A binder to this site on acyl-coenzyme A thioesterase THEM4 must cover a chemically mixed surface. Across helices, a strand and loops, greasy side chains lie among histidines and acids. Burying nonpolar groups generally pays, whereas taking water from polar groups costs energy unless they find new partners.

Target sequence: MENGLELEFMPSEEHQAFPGMINGGIIGTLLDCHGNWTAAIALMDEQGLEEPPCTVTASYSIKLRRPTPLGVSLIVRSQISKIDGSRVEVEMTLEADDKVCASGSGLFVAVEEGHPAYHRWS

Starting binder sequence: GRYREKANMNFKEMFKFINSVLKEAGAPKIKFSELKKSFSKLKTKKNVVEIYIIVNKKGRTVFISVLGRRMKSGKIKFWAQAYWDDDDQ

Computed backbone of the complex, before any changes:
């Protein structure tokens, strides 16, 4: 596995109804989810797991650099900067039209059943 | 808001999960062919594909995150998380 994930994203018009620009709240959710998947996959590979562990966001931050246009392909990329046990630090960018529109960094942590922040796969 | 997740799905289960969420959220269903196309790269050279389905309707957002992975065994498995608002909940 590469040290990170890449996502290309173009939702159908029916499933994306924002006029003109994608707001920062949606970008935040997108980066948070991408970071959690990046961490989960990395831990899965490192530990030889058959399922991604349950990860939670311990912290993350986002910089909105440019308006993110609607109706073009978006590329979200991540790089793992550190893995320490169940803790994974991830750096991320969101690009449109070959320009970085947002960047972020986050700390994602695998947790097990019985941990206060645990949620279950169903 | 509402939350639902499901793990270790095959493609048909993942398709049903997504559309059950979209139906509950009052959003248009996704077509089988569109979803199949979104994950077509898993059958070529990619081991992992992510997609997002995002719908904003009257100030409410439906957000569905789907990960598809081709396992070392050759089996393809899917995991999904879904997040959506009721009207002003």
């Amino acid at each position: 596995m590469e040290n990170g994930l890449e996502l290309e994203f173009m939702p159908s018009e029916e499933h994306q109804a924002f006029p003109g620009m994608i707001n920062g709240g949606i970008i935040g959710t997108l980066l948070d989810c991408h970071g959690n998947w990046t961490a989960a996959i990395a831990l899965m590979d490192e530990q030889g797991l058959e399922e991604p562990p349950c990860t939670v966001t311990a912290s993350y931050s986002i910089k909105l650099r440019r308006p993110t246009p609607l109706g073009v392909s978006l590329i979200v990329r991540s790089q793992i900067s550190k893995i320490d046990g169940s803790r994974v630090e991830v750096e991320m960018t969101l690009e449109a039209d070959d320009k970085v529109c947002a960047s972020g960094s986050g700390l994602f942590v695998a947790v097990e059943e019985g941990h206060p922040a645990y949620h279950r796969w169903s | 808001g509402r939350y639902r997740e499901k793990a270790n799905m095959n493609f048909k289960e993942m398709f049903k999960f997504i559309n059950s969420v979209l139906k509950e959220a009052g959003a248009p269903k996704i077509k089988f062919s569109e979803l199949k196309k979104s994950f077509s790269k898993l059958k070529t050279k990619k081991n992992v594909v992510e997609i997002y389905i995002i719908v904003n309707k009257k100030g409410r957002t439906v957000f569905i995150s789907v990960l598809g992975r081709r396992m070392k065994s050759g089996k393809i498995k899917f995991w999904a998380q879904a997040y959506w608002d009721d009207d002003d909940q």

All structures and outcomes here are computed predictions, and none has been checked by experiment. Mutations are always in the binder. Each mutant is compared with the parent, the best design so far, and its mutations carry forward only if it becomes the new parent.

What does E to F at position 5 do?

Prediction: The mutation is expected to weaken binding. In the binder's first strand, E5 hydrogen-bonds to target H119. The phenyl ring cannot make that bond and lies against target R120 and W121 instead, a trade that apparently does not pay.

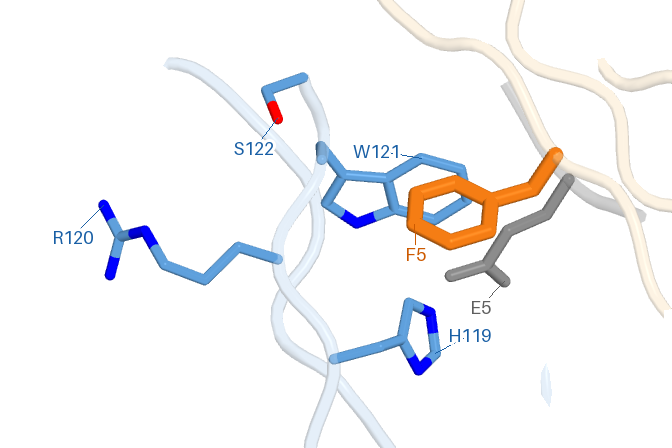
E to F at position 5, with the old side chain in gray, the new one in orange and target H119, R120, W121 and S122 in blue. In every panel, a dashed line is a polar contact in that particular model; some don't hold up in repeat predictions, and the text doesn't count them.

How does L to K at position 67 fare?

Prediction: This mutant is inferior by the score. Binder L67, in the third strand, rests against W37 and I41 on a target helix. Lysine keeps only the contact with W37, and binder S65 loses its hydrogen bond to that tryptophan. A charged side chain probably suits this nonpolar patch poorly.

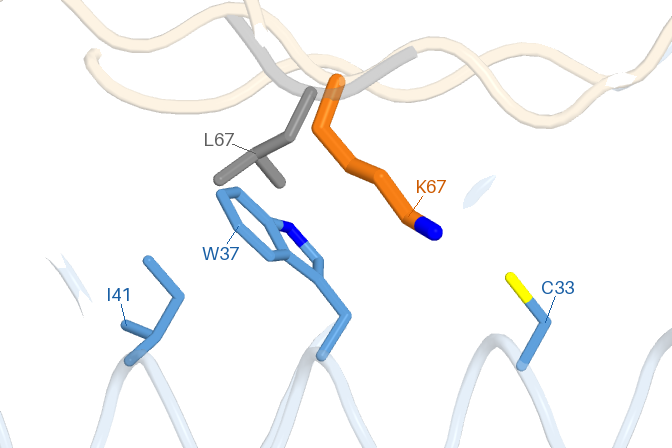
L to K at position 67, with target C33, W37 and I41.

What follows from M to Y at position 71?

Prediction: Computed binding is about unchanged, so the parent stays. Binder M71, in the third strand, touches target loop residue E50. Tyrosine keeps that contact, hydrogen-bonds to the E50 backbone and reaches target M44. The contacts do not explain why these additions bring no gain.

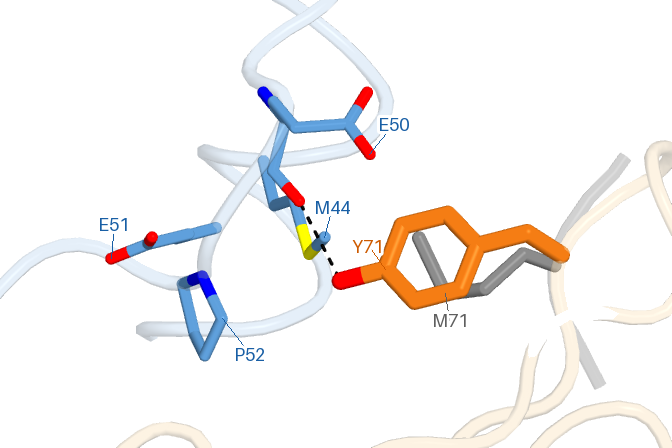
M to Y at position 71, with target M44, E50, E51 and P52.

What is the effect of L to E at position 67?

Prediction: It is predicted to destabilize the complex severely. The mutant cannot be placed reliably on the target, so its contacts are unknown. The parent's leucine covers target W37 and I41, and burying a carboxylate there would plausibly be costly.

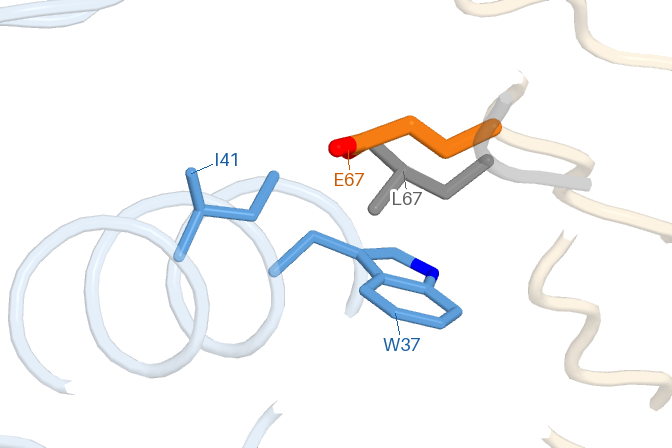
L to E at position 67, with target W37 and I41.

What happens with T to I at position 61 and S to I at position 65?

Prediction: The mutant is predicted to bind more weakly. Both positions are in the third strand. Binder T61 grazes target I26, whereas I61 has no lasting contact. Binder I65 meets target C33 but gives up serine's hydrogen bond to target W37.

Elsewhere, binder Q81 bonds to W37 and binder K46 pairs with target E6, while binder R69 leaves target I41. Losing the serine hydroxyl may matter, but neither mutation is tested alone.

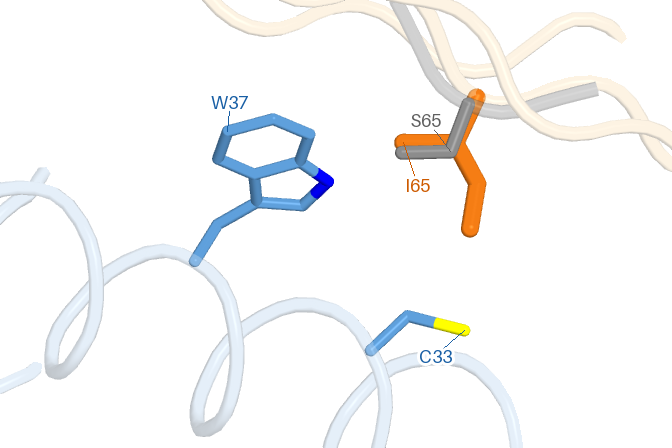
S to I at position 65, with target C33 and W37.

What does R to D at position 69 do?

Prediction: It is expected to weaken binding. Binder R69, in the third strand, lies against target I41 and forms a salt bridge with target D45. The short, negative aspartate does neither and only brushes target M44. A new salt bridge from binder K46 to target E6 apparently fails to compensate.

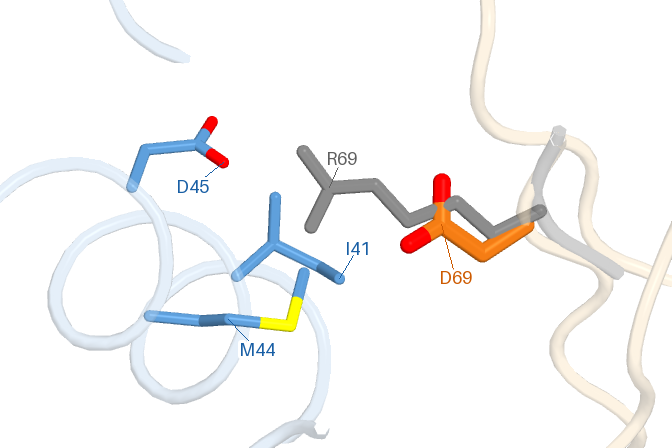
R to D at position 69, with target I41, M44 and D45.

How do L to K at position 22 and R to E at position 69 fare together?

Prediction: The pair is predicted to destabilize the complex. In the binder's first helix, position 22 loses its contact with target H15, while binder E69 puts a negative charge beside target D45.

The binder shifts, bringing its K46 to target D45 and its V49 to target L5 and W37. Binder I30 leaves target H15, and binder E50 loses its hydrogen bond to target H34 and its contact with W37. Charge repulsion and lost packing could both contribute.

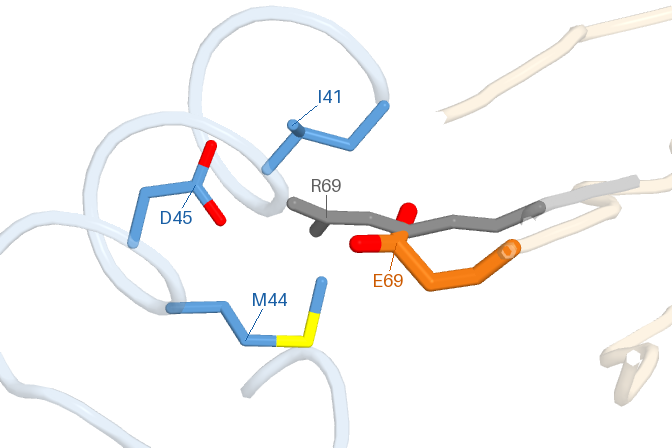
R to E at position 69, with target I41, M44 and D45.

What follows from A to G at position 7?

Prediction: The mutant is predicted to bind more tightly and becomes the parent. Binder A7, in the first strand, has no persistent target contact, while G7 lightly touches target W121 and S122. Removing the methyl group may let the backbone approach the end of the target chain, though such faint contacts explain little.

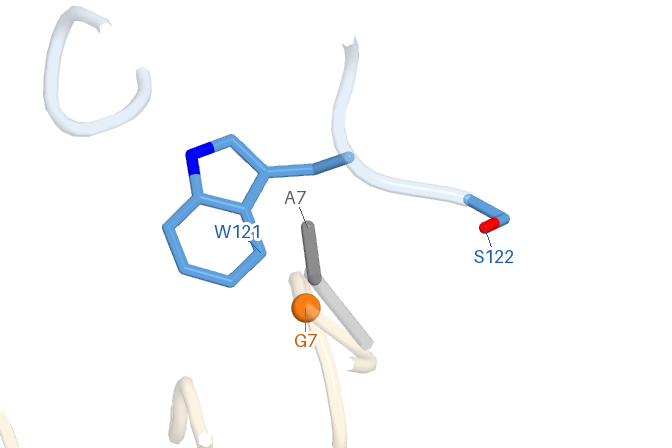
A to G at position 7, with target W121 and S122.

What is the effect of Y to M at position 52?

Prediction: It is predicted to strengthen binding greatly, and M52 joins G7 in the new parent. Binder Y52, in the second strand, sits against target L7, F9, L30 and C33 and hydrogen-bonds to the backbone of target H34. Methionine keeps the nonpolar partners without that bond.

Binder N56 also gains a backbone hydrogen bond to target E14, while binder F63 leaves target C33. A flexible thioether may fit this hydrophobic patch more comfortably than a rigid phenol.

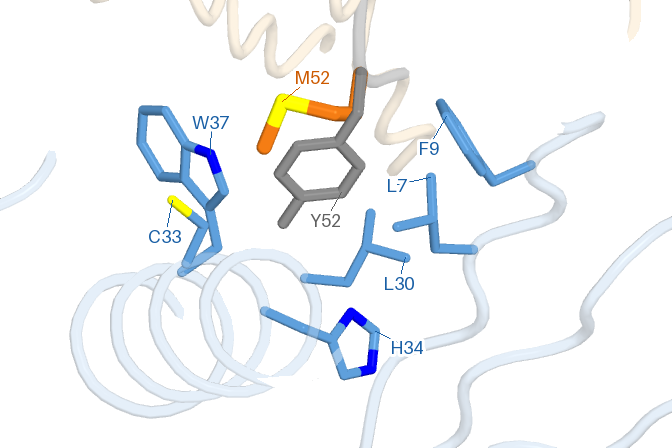
Y to M at position 52, with target L7, F9, L30, C33 and H34.

What happens with M to A at position 52 and N to T at position 56?

Prediction: By the score, this mutant is inferior. Binder A52 gains a backbone hydrogen bond with target M10 but keeps only L7 of the hydrophobic patch. Further along the strand, T56 meets target A17 in place of E14. Binder F63 regains target C33, and binder I54 loses a backbone bond to target H15. Alanine may be too small for the patch, although either mutation could be responsible.

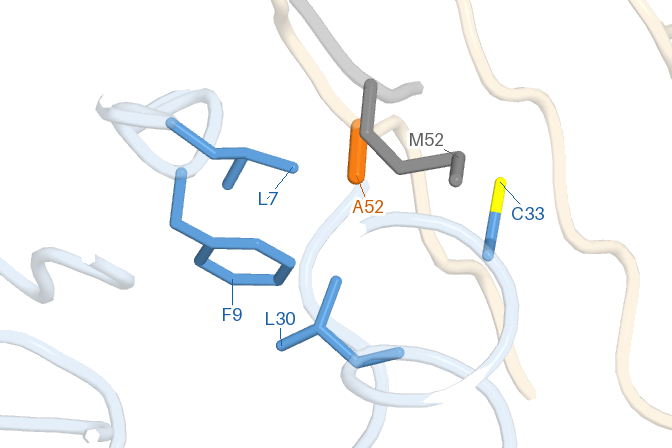
M to A at position 52, with target L7, F9, L30 and C33.

What do E to R at position 5 and V to P at position 55 do?

Prediction: Together they are predicted to stabilize the complex, and both enter the parent. Binder E5 had been resting on target W121. R5 keeps that contact, lies against and hydrogen-bonds to target H119, and bonds through its backbone to target S122. In the second strand, P55 settles on target E14, where valine only skimmed E14 and H15.

The binder also shifts. Its G7 makes a backbone-to-backbone bond with target S122, its K46 pairs with target D45 and its N47 meets target I41. Binder V48 leaves target L5, and binder E50 loses target L7 and its bond to H34. The gain cannot be assigned to either mutation alone.

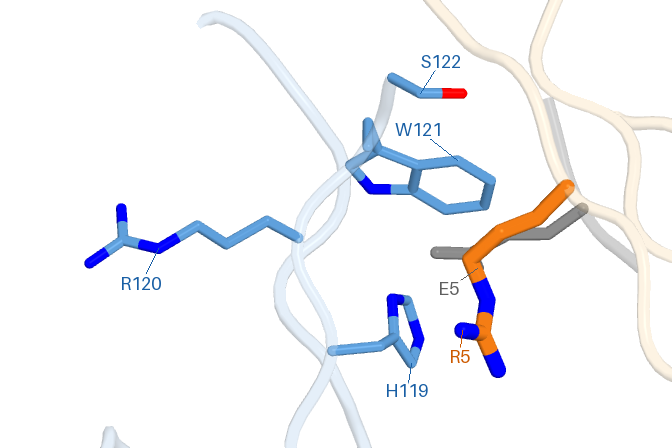
E to R at position 5, with target H119, R120, W121 and S122.

How do R to P at position 69 and A to I at position 80 fare?

Prediction: The mutant is expected to bind much more weakly. Binder P69 loses arginine's contact with target M44 and its salt bridge to D45. Position 80, in the fourth strand, only grazes target W121 before and after. The binder moves, and its R4 replaces R5 against target H119 and W121. Proline lacks a backbone NH and may distort the third strand, though its effect is not isolated.

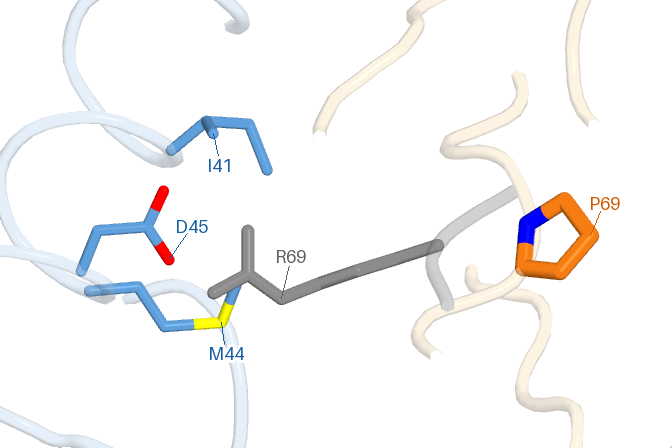
R to P at position 69, with target I41, M44 and D45.

What follows from R to N at position 5 and K to D at position 23?

Prediction: The mutant is about level by the score, and the parent stays. Binder N5 hydrogen-bonds to target H119, S122 and the R120 backbone while still touching W121. Helix position 23 has no regular target contact with either charge. Binder Y3 gains target H119, and binder Q81 moves from target W37 to W121. One polar network seems to substitute for another.

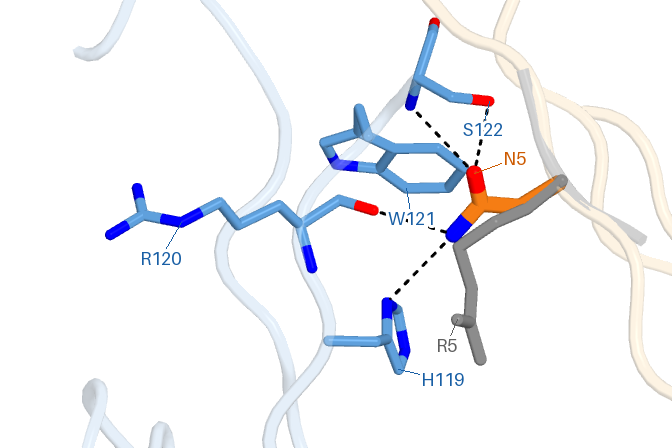
R to N at position 5, with target H119, R120, W121 and S122.

What happens with L to Y at position 67 and R to E at position 69?

Prediction: These mutations are predicted to weaken binding sharply. Binder Y67 still covers target W37 and I41, but E69 hardly reaches target M44 and has no salt bridge to D45. Binder K46, N47 and V49 lose target D45, I41 and L7 respectively, although binder K41 pairs with target E8. Losing the charge pairing at D45 is a likely cost, and tyrosine's bulk may add to it.

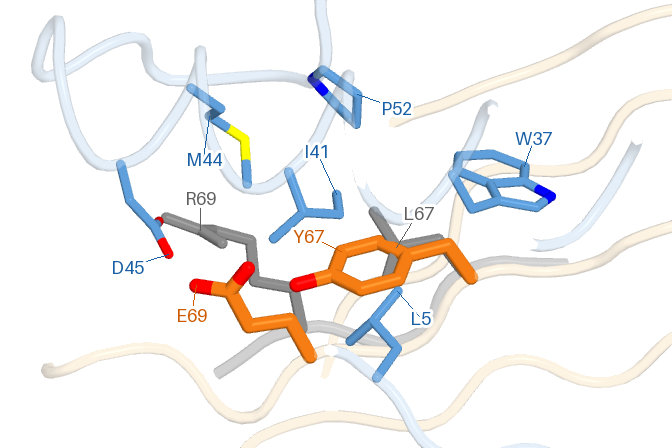
L to Y at position 67 and R to E at position 69, with target W37, I41, M44 and D45.

What is the effect of R to K at position 5 and N to F at position 47?

Prediction: The mutant is far inferior by the score. Binder K5 stays against target H119 and W121, adds R120 and now bonds to the H119 backbone. In the second strand, F47 keeps asparagine's contact with target I41 and adds target L5. Binder V49 loses target L7, while binder Y3 and K41 gain target H119 and E8 respectively. These modest changes do not explain so large a drop or show which mutation causes it.

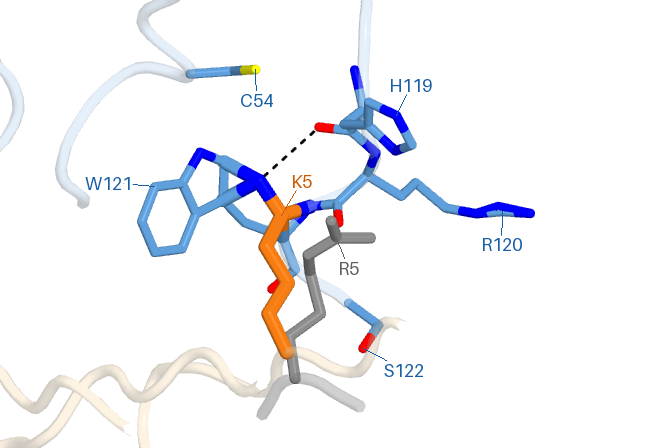
R to K at position 5, with target H119, R120, W121 and S122.

What does R to P at position 5 do?

Prediction: Modelled binding is much the same, and the parent keeps R5. Proline lacks arginine's hydrogen bond to target H119 but still touches H119 and W121 and keeps the backbone bond to target S122. Binder G7 loses its own bond to S122, while binder Y3 bonds to H119 and binder Q81 reaches W121. A positive charge at position 5 thus seems dispensable, perhaps because neighbours compensate.

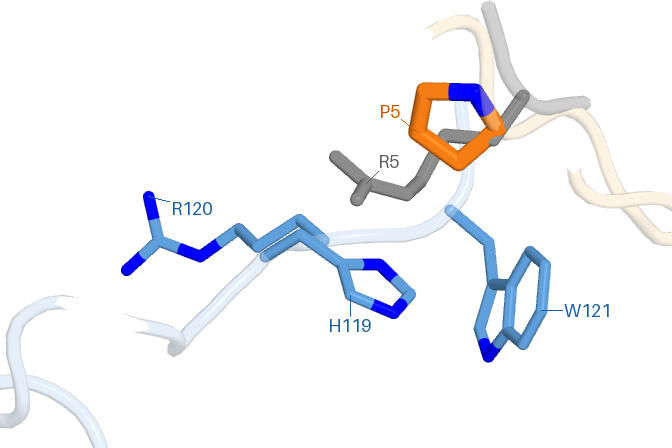
R to P at position 5, with target H119, R120 and W121.

How do R to N at position 5 and T to N at position 61 fare?

Prediction: The computed stability of the complex hardly changes, and neither mutation is kept. Binder N5 gives up target H119 but touches W121 and bonds to S122 and the R120 backbone. Binder N61 just reaches target I26, whereas threonine had no settled contact. Binder Y3 and Q81 take up target H119, which may offset its loss. Q81 also trades target W37 for W121, and binder V49 leaves target L7.

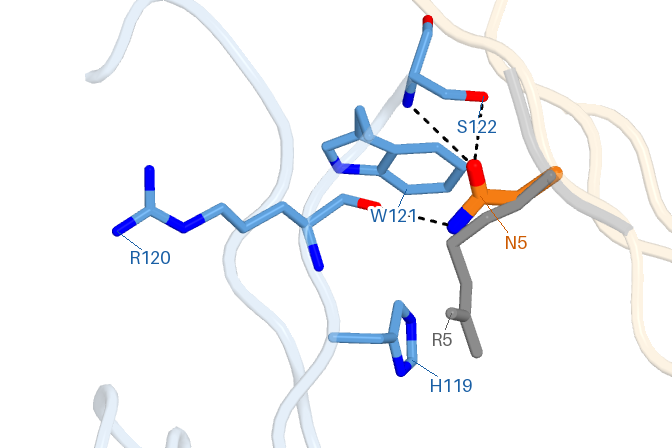
R to N at position 5, with target H119, R120, W121 and S122.

What follows from S to M at position 65 and R to G at position 69?

Prediction: The mutant is predicted to bind more weakly. Binder M65 lies against target C33 and W37 without serine's hydrogen bond, and G69 has no side chain to reach target M44 or D45. Binder I51 and L67 gain target F9 and P52 respectively, but binder R5 loses its bond to target H119 and binder Q81 leaves W37. The added packing seems not to repay the lost polar interactions, though each mutation's share is unknown.

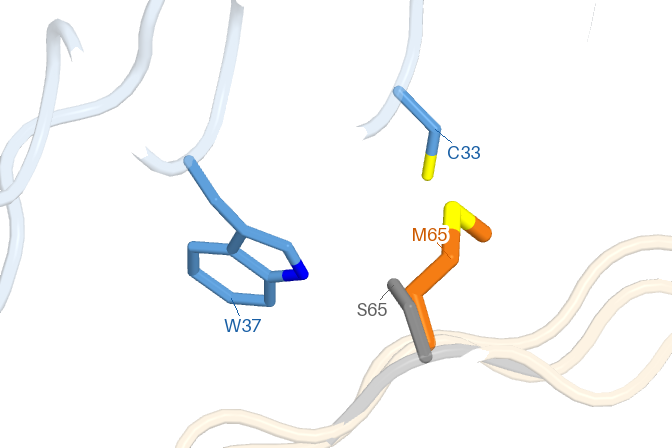
S to M at position 65, with target C33 and W37.

What happens with R to Y at position 69 and W to I at position 79?

Prediction: The pair is expected to destabilize the complex greatly. Binder Y69 touches target M44, E51 and P52 but cannot form a salt bridge with D45. In the fourth strand, I79 keeps tryptophan's contacts with target P52 and W121 and exchanges E51 for W37.

Binder R5 and G7 lose their hydrogen bonds to the end of the target chain, while binder K41 and K72 gain target E8 and G48 respectively. Both the missing charge and the missing indole ring may contribute.

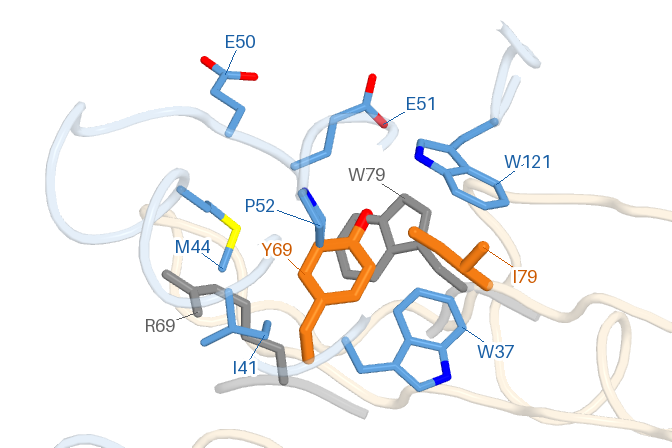
R to Y at position 69 and W to I at position 79, with target W37, M44, E51, P52 and W121.

The best design overall carries E to R at position 5, A to G at position 7, Y to M at position 52 and V to P at position 55. It is far superior to the start by the score, and its interface is predicted with confidence.

Final binder sequence: GRYRRKGNMNFKEMFKFINSVLKEAGAPKIKFSELKKSFSKLKTKKNVVEIMIIPNKKGRTVFISVLGRRMKSGKIKFWAQAYWDDDDQ

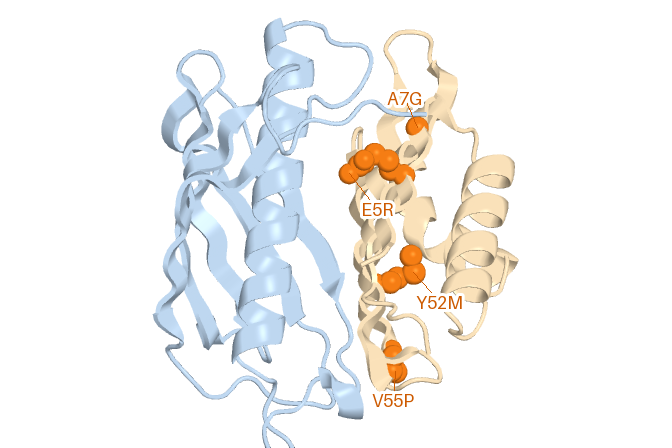
The final complex, with the target in pale blue, the binder in pale orange and side chains that differ from the start as orange spheres.

Against this target, the predictions favor a nonpolar second strand over target L5, L7, F9, I26, L30 and C33. Methionine is strongly preferred to tyrosine at binder position 52, although in the shifted final pose binder V49, I51 and I53 cover that patch, with P55 against target E14. Around target W37 and I41, they favor leucine at binder position 67 and disfavor either charge. Binder N47, S65 and W79 also look worth keeping, but that evidence comes only from double mutants.

Near target D45, the predictions favor arginine at binder position 69, accompanied by K46. Every mutant lacking that arginine ranks lower, whether it carries an acid, glycine, proline or tyrosine. Beside target H119 to S122, they favor glycine at binder position 7 and accept arginine, asparagine or proline at position 5, each touching W121 and bonding through its backbone to S122. They give no reason to add aromatic bulk merely for more contact: phenylalanine at position 5 ranks below the starting glutamate, and tyrosine at position 71 brings no gain.